# Mutations in a minibinder against a Syntrophoarchaeum DUF2226 protein

The starting design is a helical minibinder of 92 residues, modelled with its first two helices against a largely helical surface of a DUF2226 domain-containing protein from Syntrophoarchaeum. All structures and binding changes described here are computed predictions, not measurements.

Target sequence: MEIDAYRMAGGKLLLTIGRLNIELEEEYANELRKQLEMTEWLEGLLELDEERLDDFREDMLVLITTESEIEMAPREKGLATQFMKGEYTKATLKNILELGMRADIDATRRIVSKYLS

Starting design: EDEEEIEELIKKAKEAALEGILNPNYSLRVKRYAKRLFRLLVEMNRLLKRGKEREFEEKLKEYDEIFPEYERAVREDRRRRRRGGIGEEEER

Folding the sequences together gives this model.
């Protein structure tokens, strides 16, 4: 099975998966890019030792709670609270990455790069 | 040992500051103080782990200067909420 991706005019993305051709408008192409990036980050973060994860936690919490004005739904607050207590799961890490990207995507990339380099 | 005990106290304080930041019932003033306290606690914990005692004590002093103002803001918020609820009743 062959998978190819081509950037097109107007920011569109053409995906070919075998015989299937899928054209994504720019908004969905950008979202796909973010989701793929976050997936790779999650895999790396889950492999970090606890000391490095604790430092990552502090950087992310400073970003999302003190350097931004994002609103959190009750579920997002609950997962962030679990993360602050040191629960490092796929759900808590994904939640923190999503909150960080909402707050400041460039700052989130810089923080992640610091620990996954 | 004493370092582990201090780290646990800092962890508890960070949890309390985070509540001050995230609780929608607190005023913007409480939120601002809670953010400052949280940042100080993060810095203090990192300094403690690195053995930088003088720098830790300097941050602790700054924390102690701010904390009474935070507590006062929280008490004022609770008093205002109680008074606001009473004040919504009709009087004749």
């Amino acid at each position: 099975m062959e998978i190819d991706a081509y950037r097109m005019a107007g920011g569109k993305l053409l995906l070919t998966i075998g015989r299937l051709n899928i054209e994504l408008e720019e908004e969905y192409a950008n979202e796909l890019r973010k989701q793929l990036e976050m997936t790779e980050w999650l895999e790396g973060l889950l492999e970090l030792d606890e000391e490095r994860l604790d430092d990552f936690r502090e950087d992310m919490l400073v970003l999302i709670t003190t350097e931004s004005e994002i609103e959190m739904a009750p579920r997002e607050k609950g997962l962030a609270t679990q993360f602050m207590k040191g629960e490092y799961t796929k759900a808590t890490l994904k939640n923190i990455l999503e909150l960080g990207m909402r707050a400041d995507i460039d700052a989130t990339r810089r923080i992640v790069s610091k620990y996954l380099s | 040992e004493d370092e582990e005990e201090i780290e646990e106290l800092i962890k508890k304080a960070k949890e309390a500051a985070l509540e001050g930041i995230l609780n929608p019932n607190y005023s913007l003033r409480v939120k601002r103080y809670a953010k400052r306290l949280f940042r100080l606690l993060v810095e203090m914990n990192r300094l403690l782990k690195r053995g930088k005692e003088r720098e830790f004590e300097e941050k602790l002093k700054e924390y102690d200067e701010i904390f009474p103002e935070y507590e006062r803001a929280v008490r004022e918020d609770r008093r205002r909420r109680r008074r606001g609820g009473i004040g919504e009743e009709e009087e004749r």

On binder helix 1, L18 and I21 rest against target T65, L18 also meets target M84, and K14 pairs with target E58. On helix 2, F38 lies against target L61, and V42 against target E58 and V62. Basic residues along this helix meet acidic target residues: K31 and K35 pair with E69, R39 with E67, and R46 with D59.

Candidate 1. Relative to the starting design, V42I is predicted to make a better binder. The larger side chain on helix 2 stays against target E58 but no longer meets V62. Binder R46 gains a salt bridge to target D55 while approaching the like charge of target K114, and binder E15 and L22 lose some packing. The benefit may come from a small shift across the interface. V42I is carried forward.

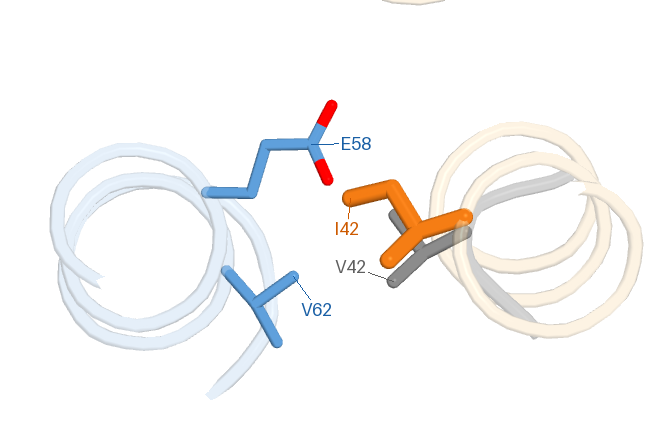
V42I beside target E58 and V62, with the old side chain gray, the new one orange and target residues blue. Here and below, any dashes link polar atoms that lie close in one sampled model; a bond that most other predictions lack is treated as absent in the text.

Candidate 2. K14Y amounts to a large loss for predicted binding. In the best design so far, this helix 1 lysine pairs with target E58 and leans on M84; with tyrosine, the binder cannot be placed reliably. A rigid, neutral ring probably cannot replace a flexible chain with a charged tip.

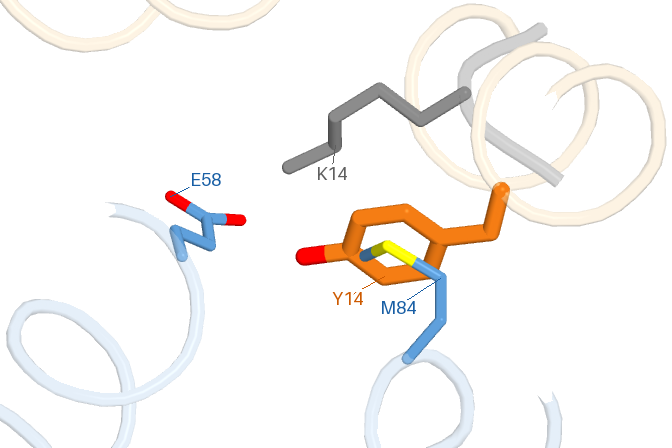
K14Y overlaid on the earlier design's pose, with target E58 and M84.

Candidate 3. The P24S, R39K and V74G mutant looks like a long step backward in the prediction. Beforehand, binder loop residue P24 grazes target K77, R39 hydrogen-bonds to target T66 and pairs with E67, and V74 on helix 3 has no lasting target contact. The mutant has no dependable binding geometry, and this candidate alone cannot assign the cause.

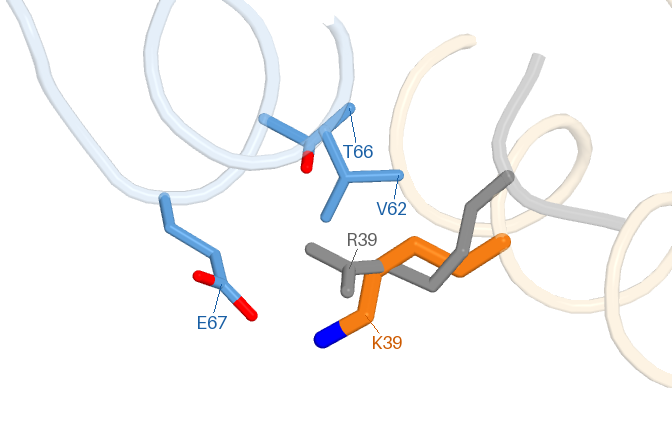
R39K with target V62, T66 and E67.

Candidate 4. With P24S alone, the binder is expected to hold the target far less firmly. Its placement becomes uncertain, so this mutation could account for the previous result. The faint contact with target K77 hardly explains such an effect. Proline may instead constrain the loop between helices 1 and 2, keeping them aligned for binding.

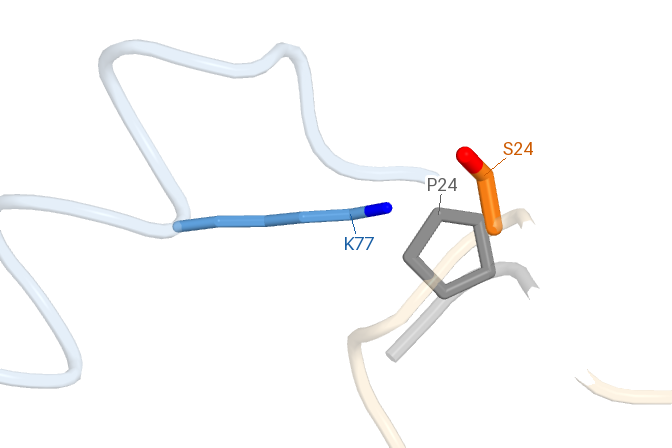
P24S with target K77.

Candidate 5. The variant carrying I21K, K35R and F38I shows a large loss in computed affinity. In the best design so far, binder I21 touches target T65, K35 touches T66, and F38 sits among L61, V62 and M84. No reliable complex emerges after mutation. Placing charge at a packed position and removing the aromatic ring are both plausible causes, but none of the mutations is isolated.

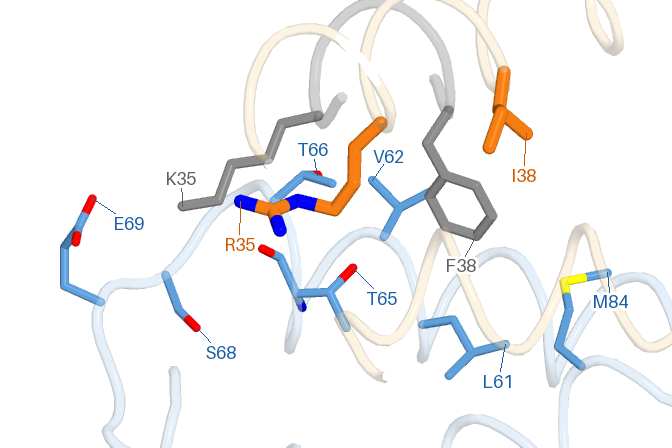
F38I and K35R overlaid on the earlier design's pose, with target L61, V62, T65, T66, S68, E69 and M84.

Candidate 6. Here R39Y sharply lowers predicted binding. The binder's arginine supplies a hydrogen bond to target T66 and a salt bridge to E67, whereas the tyrosine variant has no well-defined position on the target. The acidic E67 probably favors a positive partner.

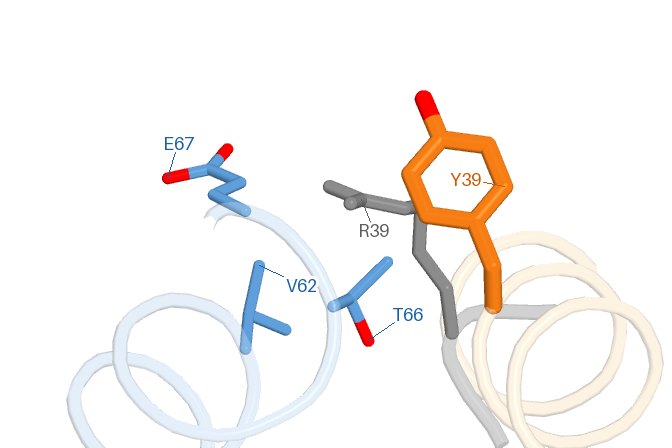
R39Y with target V62, T66 and E67.

Candidate 7. Relative to the best design so far, E15D yields a much poorer predicted binder. E15 on helix 1 only brushes target M84 and K85, and the aspartate variant cannot be positioned with confidence. These contacts do not explain the loss, although aspartate's lower helix propensity may contribute.

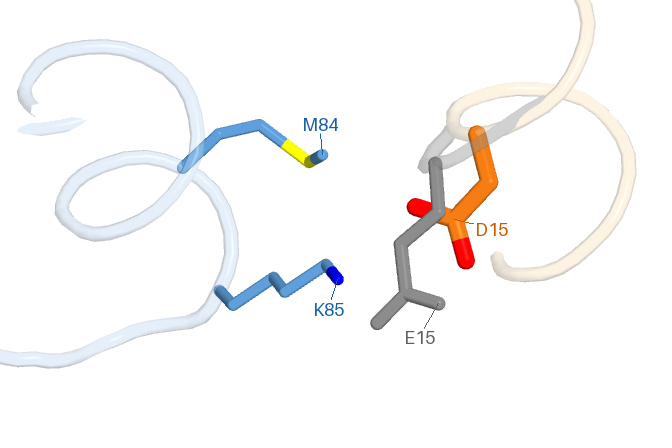
E15D with target M84 and K85.

Candidate 8. K35S represents a major loss for modelled binding. The helix 2 lysine lies against target T66, and with serine the arrangement of the complex is unresolved. Serine is probably too short to supply that packing, and it is also less favorable in a helix.

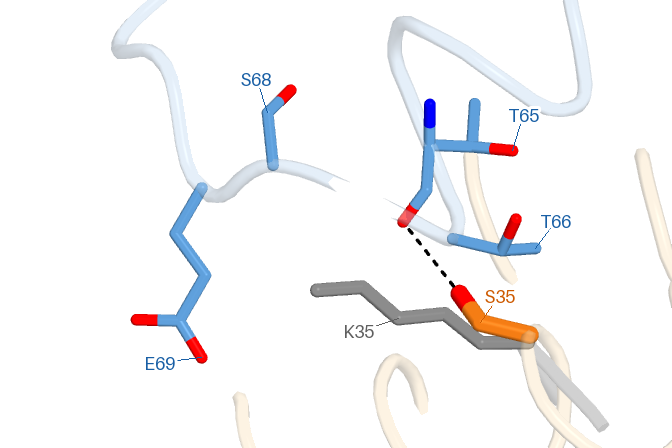
K35S with target T65, T66, S68 and E69.

Candidate 9. The E19A, G20A and R39K mutant looks like an improvement in predicted binding. Binder K39 keeps the salt bridge to target E67 and lies against V62 and T66, giving up arginine's hydrogen bond to T66. Binder positions 19 and 20 make no persistent target contact before or after, though alanines may stabilize helix 1. The individual contributions are unknown, and all three mutations are carried forward.

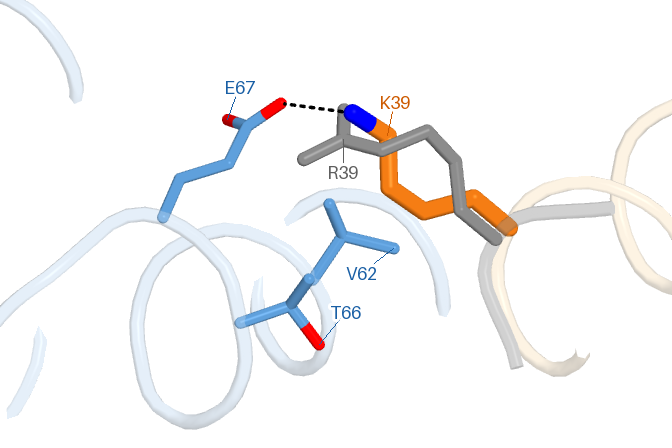
R39K with target V62, T66 and E67.

Candidate 10. With F38A, K39M and R50H, the binder is predicted to grip the target much more weakly. These helix 2 mutations remove the ring that meets target L61, V62 and M84, the charge that pairs with target E67, and the arginine that pairs with target D55. No trustworthy placement remains, and any of these losses could be responsible.

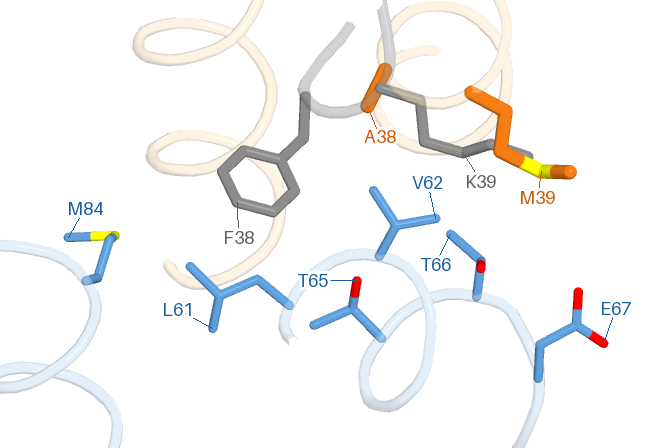
K39M and F38A with target L61, V62, T65, T66, E67 and M84.

Candidate 11. The variant combining K14I, F38V and K39H shows a steep drop in computed affinity. It replaces the binder lysines that pair with target E58 and E67 and shrinks the side chain facing target L61, V62 and M84. Its binding mode is uncertain. Weaker charge pairing and poorer hydrophobic packing may both contribute.

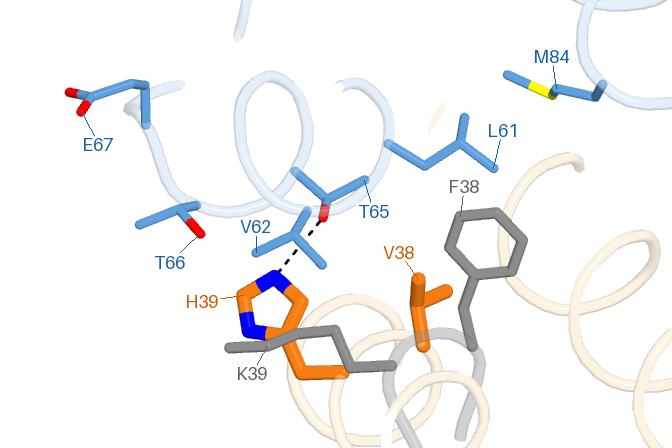
K39H and F38V with target L61, V62, T65, T66, E67 and M84.

Candidate 12. Here N45R raises predicted binding. The asparagine on helix 2 has no stable contact with the target, while arginine forms salt bridges to target D55 and E58 and lies along E58. Its length and positive charge appear to bring this acidic patch within reach. N45R is carried forward.

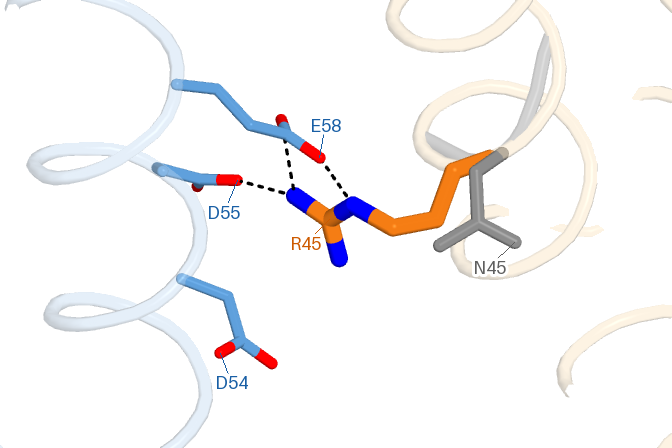
N45R with target D54, D55 and E58.

Candidate 13. Relative to the best design so far, I6T, N25H and Y33F give a roughly equivalent predicted binder. The positions lie in binder helix 1, the following loop and helix 2, respectively. None engages the target consistently before or after mutation, which fits the neutral result. The mutations are not retained.

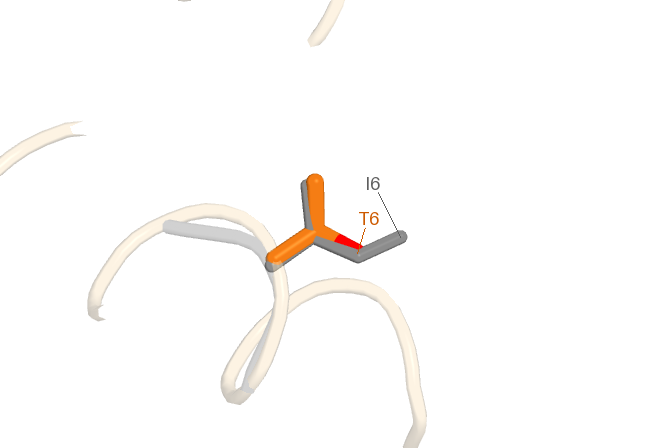
I6T, with no target residue close enough to be drawn.

Candidate 14. Together, P24S, E76K and G84L are a large loss for computed binding. Binder S24 skims target K77 as proline does, and the helix 3 positions stay out of regular contact. Elsewhere, packing disappears between binder K14 and target M84, binder L18 and target T65, and binder F38 and target V62. Given its effect alone, P24S is the likeliest cause, though the other mutations may contribute.

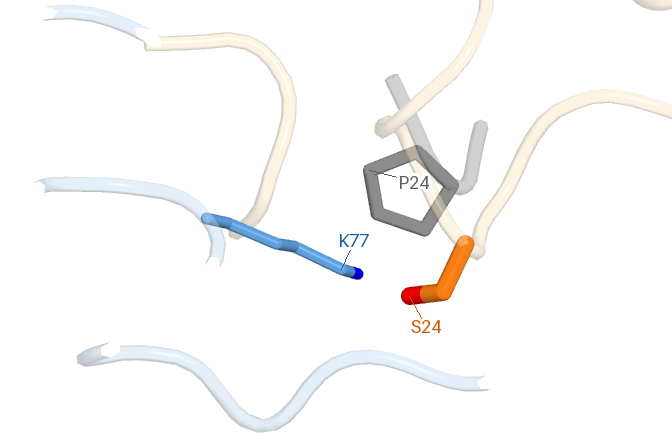
P24S with target K77.

Candidate 15. The Y70F mutant looks essentially unchanged in predicted binding. Neither ring at this helix 3 position maintains contact with the target, so the hydroxyl appears dispensable for the interface. The best design so far keeps Y70.

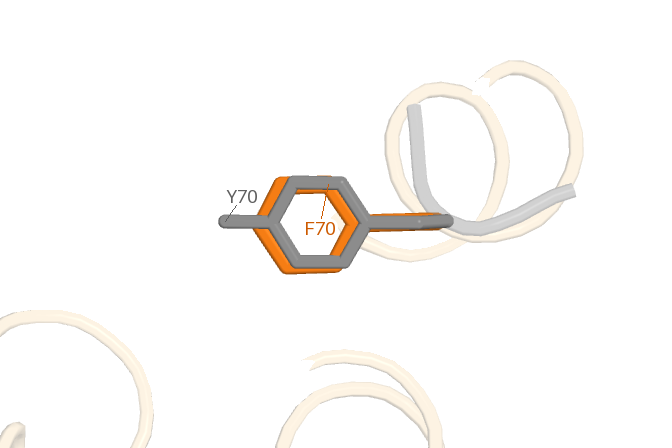
Y70F, with no target residue near enough to be drawn.

Candidate 16. With R45A, the modelled binder holds the target far less firmly. Alanine loses the salt bridges to target D55 and E58. Binder K39 and R46 also lose their packing against target T66 and D55, respectively, and a new salt bridge from binder K35 to target E69 does not compensate. This supports the inference that R45 anchors helix 2 at the acidic patch.

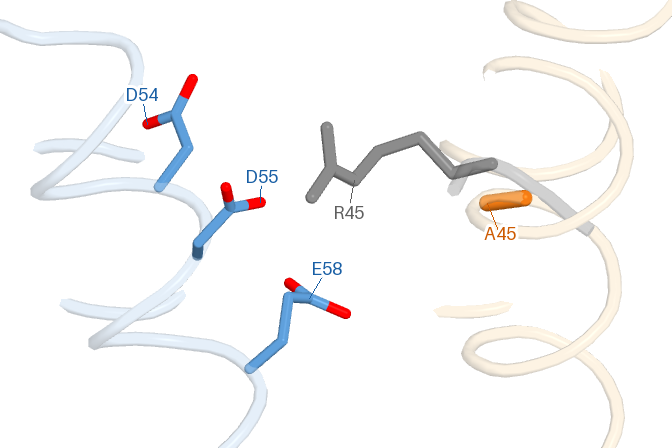
R45A with target D54, D55 and E58.

Candidate 17. Here I21Y greatly lowers expected binding. The helix 1 isoleucine fits against target T65, while the tyrosine variant yields no convincing complex. The site may be too tight for a large ring with a polar tip.

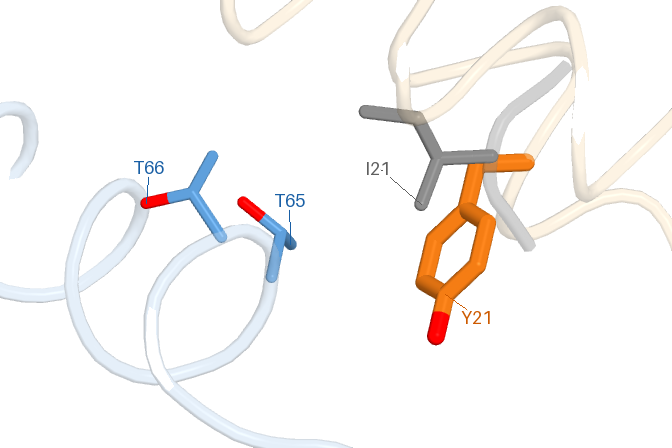
I21Y with target T65 and T66.

The best design overall is candidate 12, which carries E19A, G20A, R39K, V42I and N45R. It is predicted to bind far better than the starting design, and its interface is modelled with confidence.

Final design: EDEEEIEELIKKAKEAALAAILNPNYSLRVKRYAKRLFKLLIEMRRLLKRGKEREFEEKLKEYDEIFPEYERAVREDRRRRRRGGIGEEEER

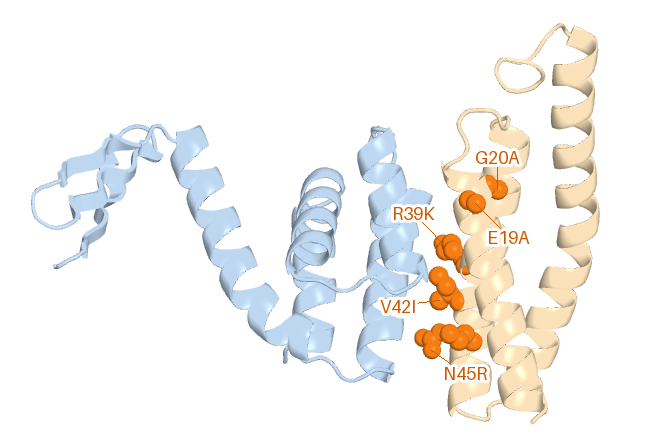
The final complex, with the target pale blue, the binder pale orange and side chains that differ from the start as orange spheres.

Against this target, the predictions favor a hydrophobic center bordered by long, positively charged side chains. At the center, binder F38 covers target L61, V62 and M84, aliphatic L18 and I21 meet target T65, and L22 and I42 extend the packing to target K77 and E58, respectively. On one side, binder K14, R45 and R46 engage the acidic patch formed by target D55, E58 and D59. On the other, binder K35 lies against target T66 and K39 pairs with target E67.

The predictions also favor keeping binder P24 and E15, despite their marginal contacts. They disfavor tyrosine at binder positions 14, 21 and 39 and short side chains at 35 and 45. Smaller replacements for F38 appear unfavorable and alanines at 19 and 20 appear compatible, although both observations come only from combined mutations.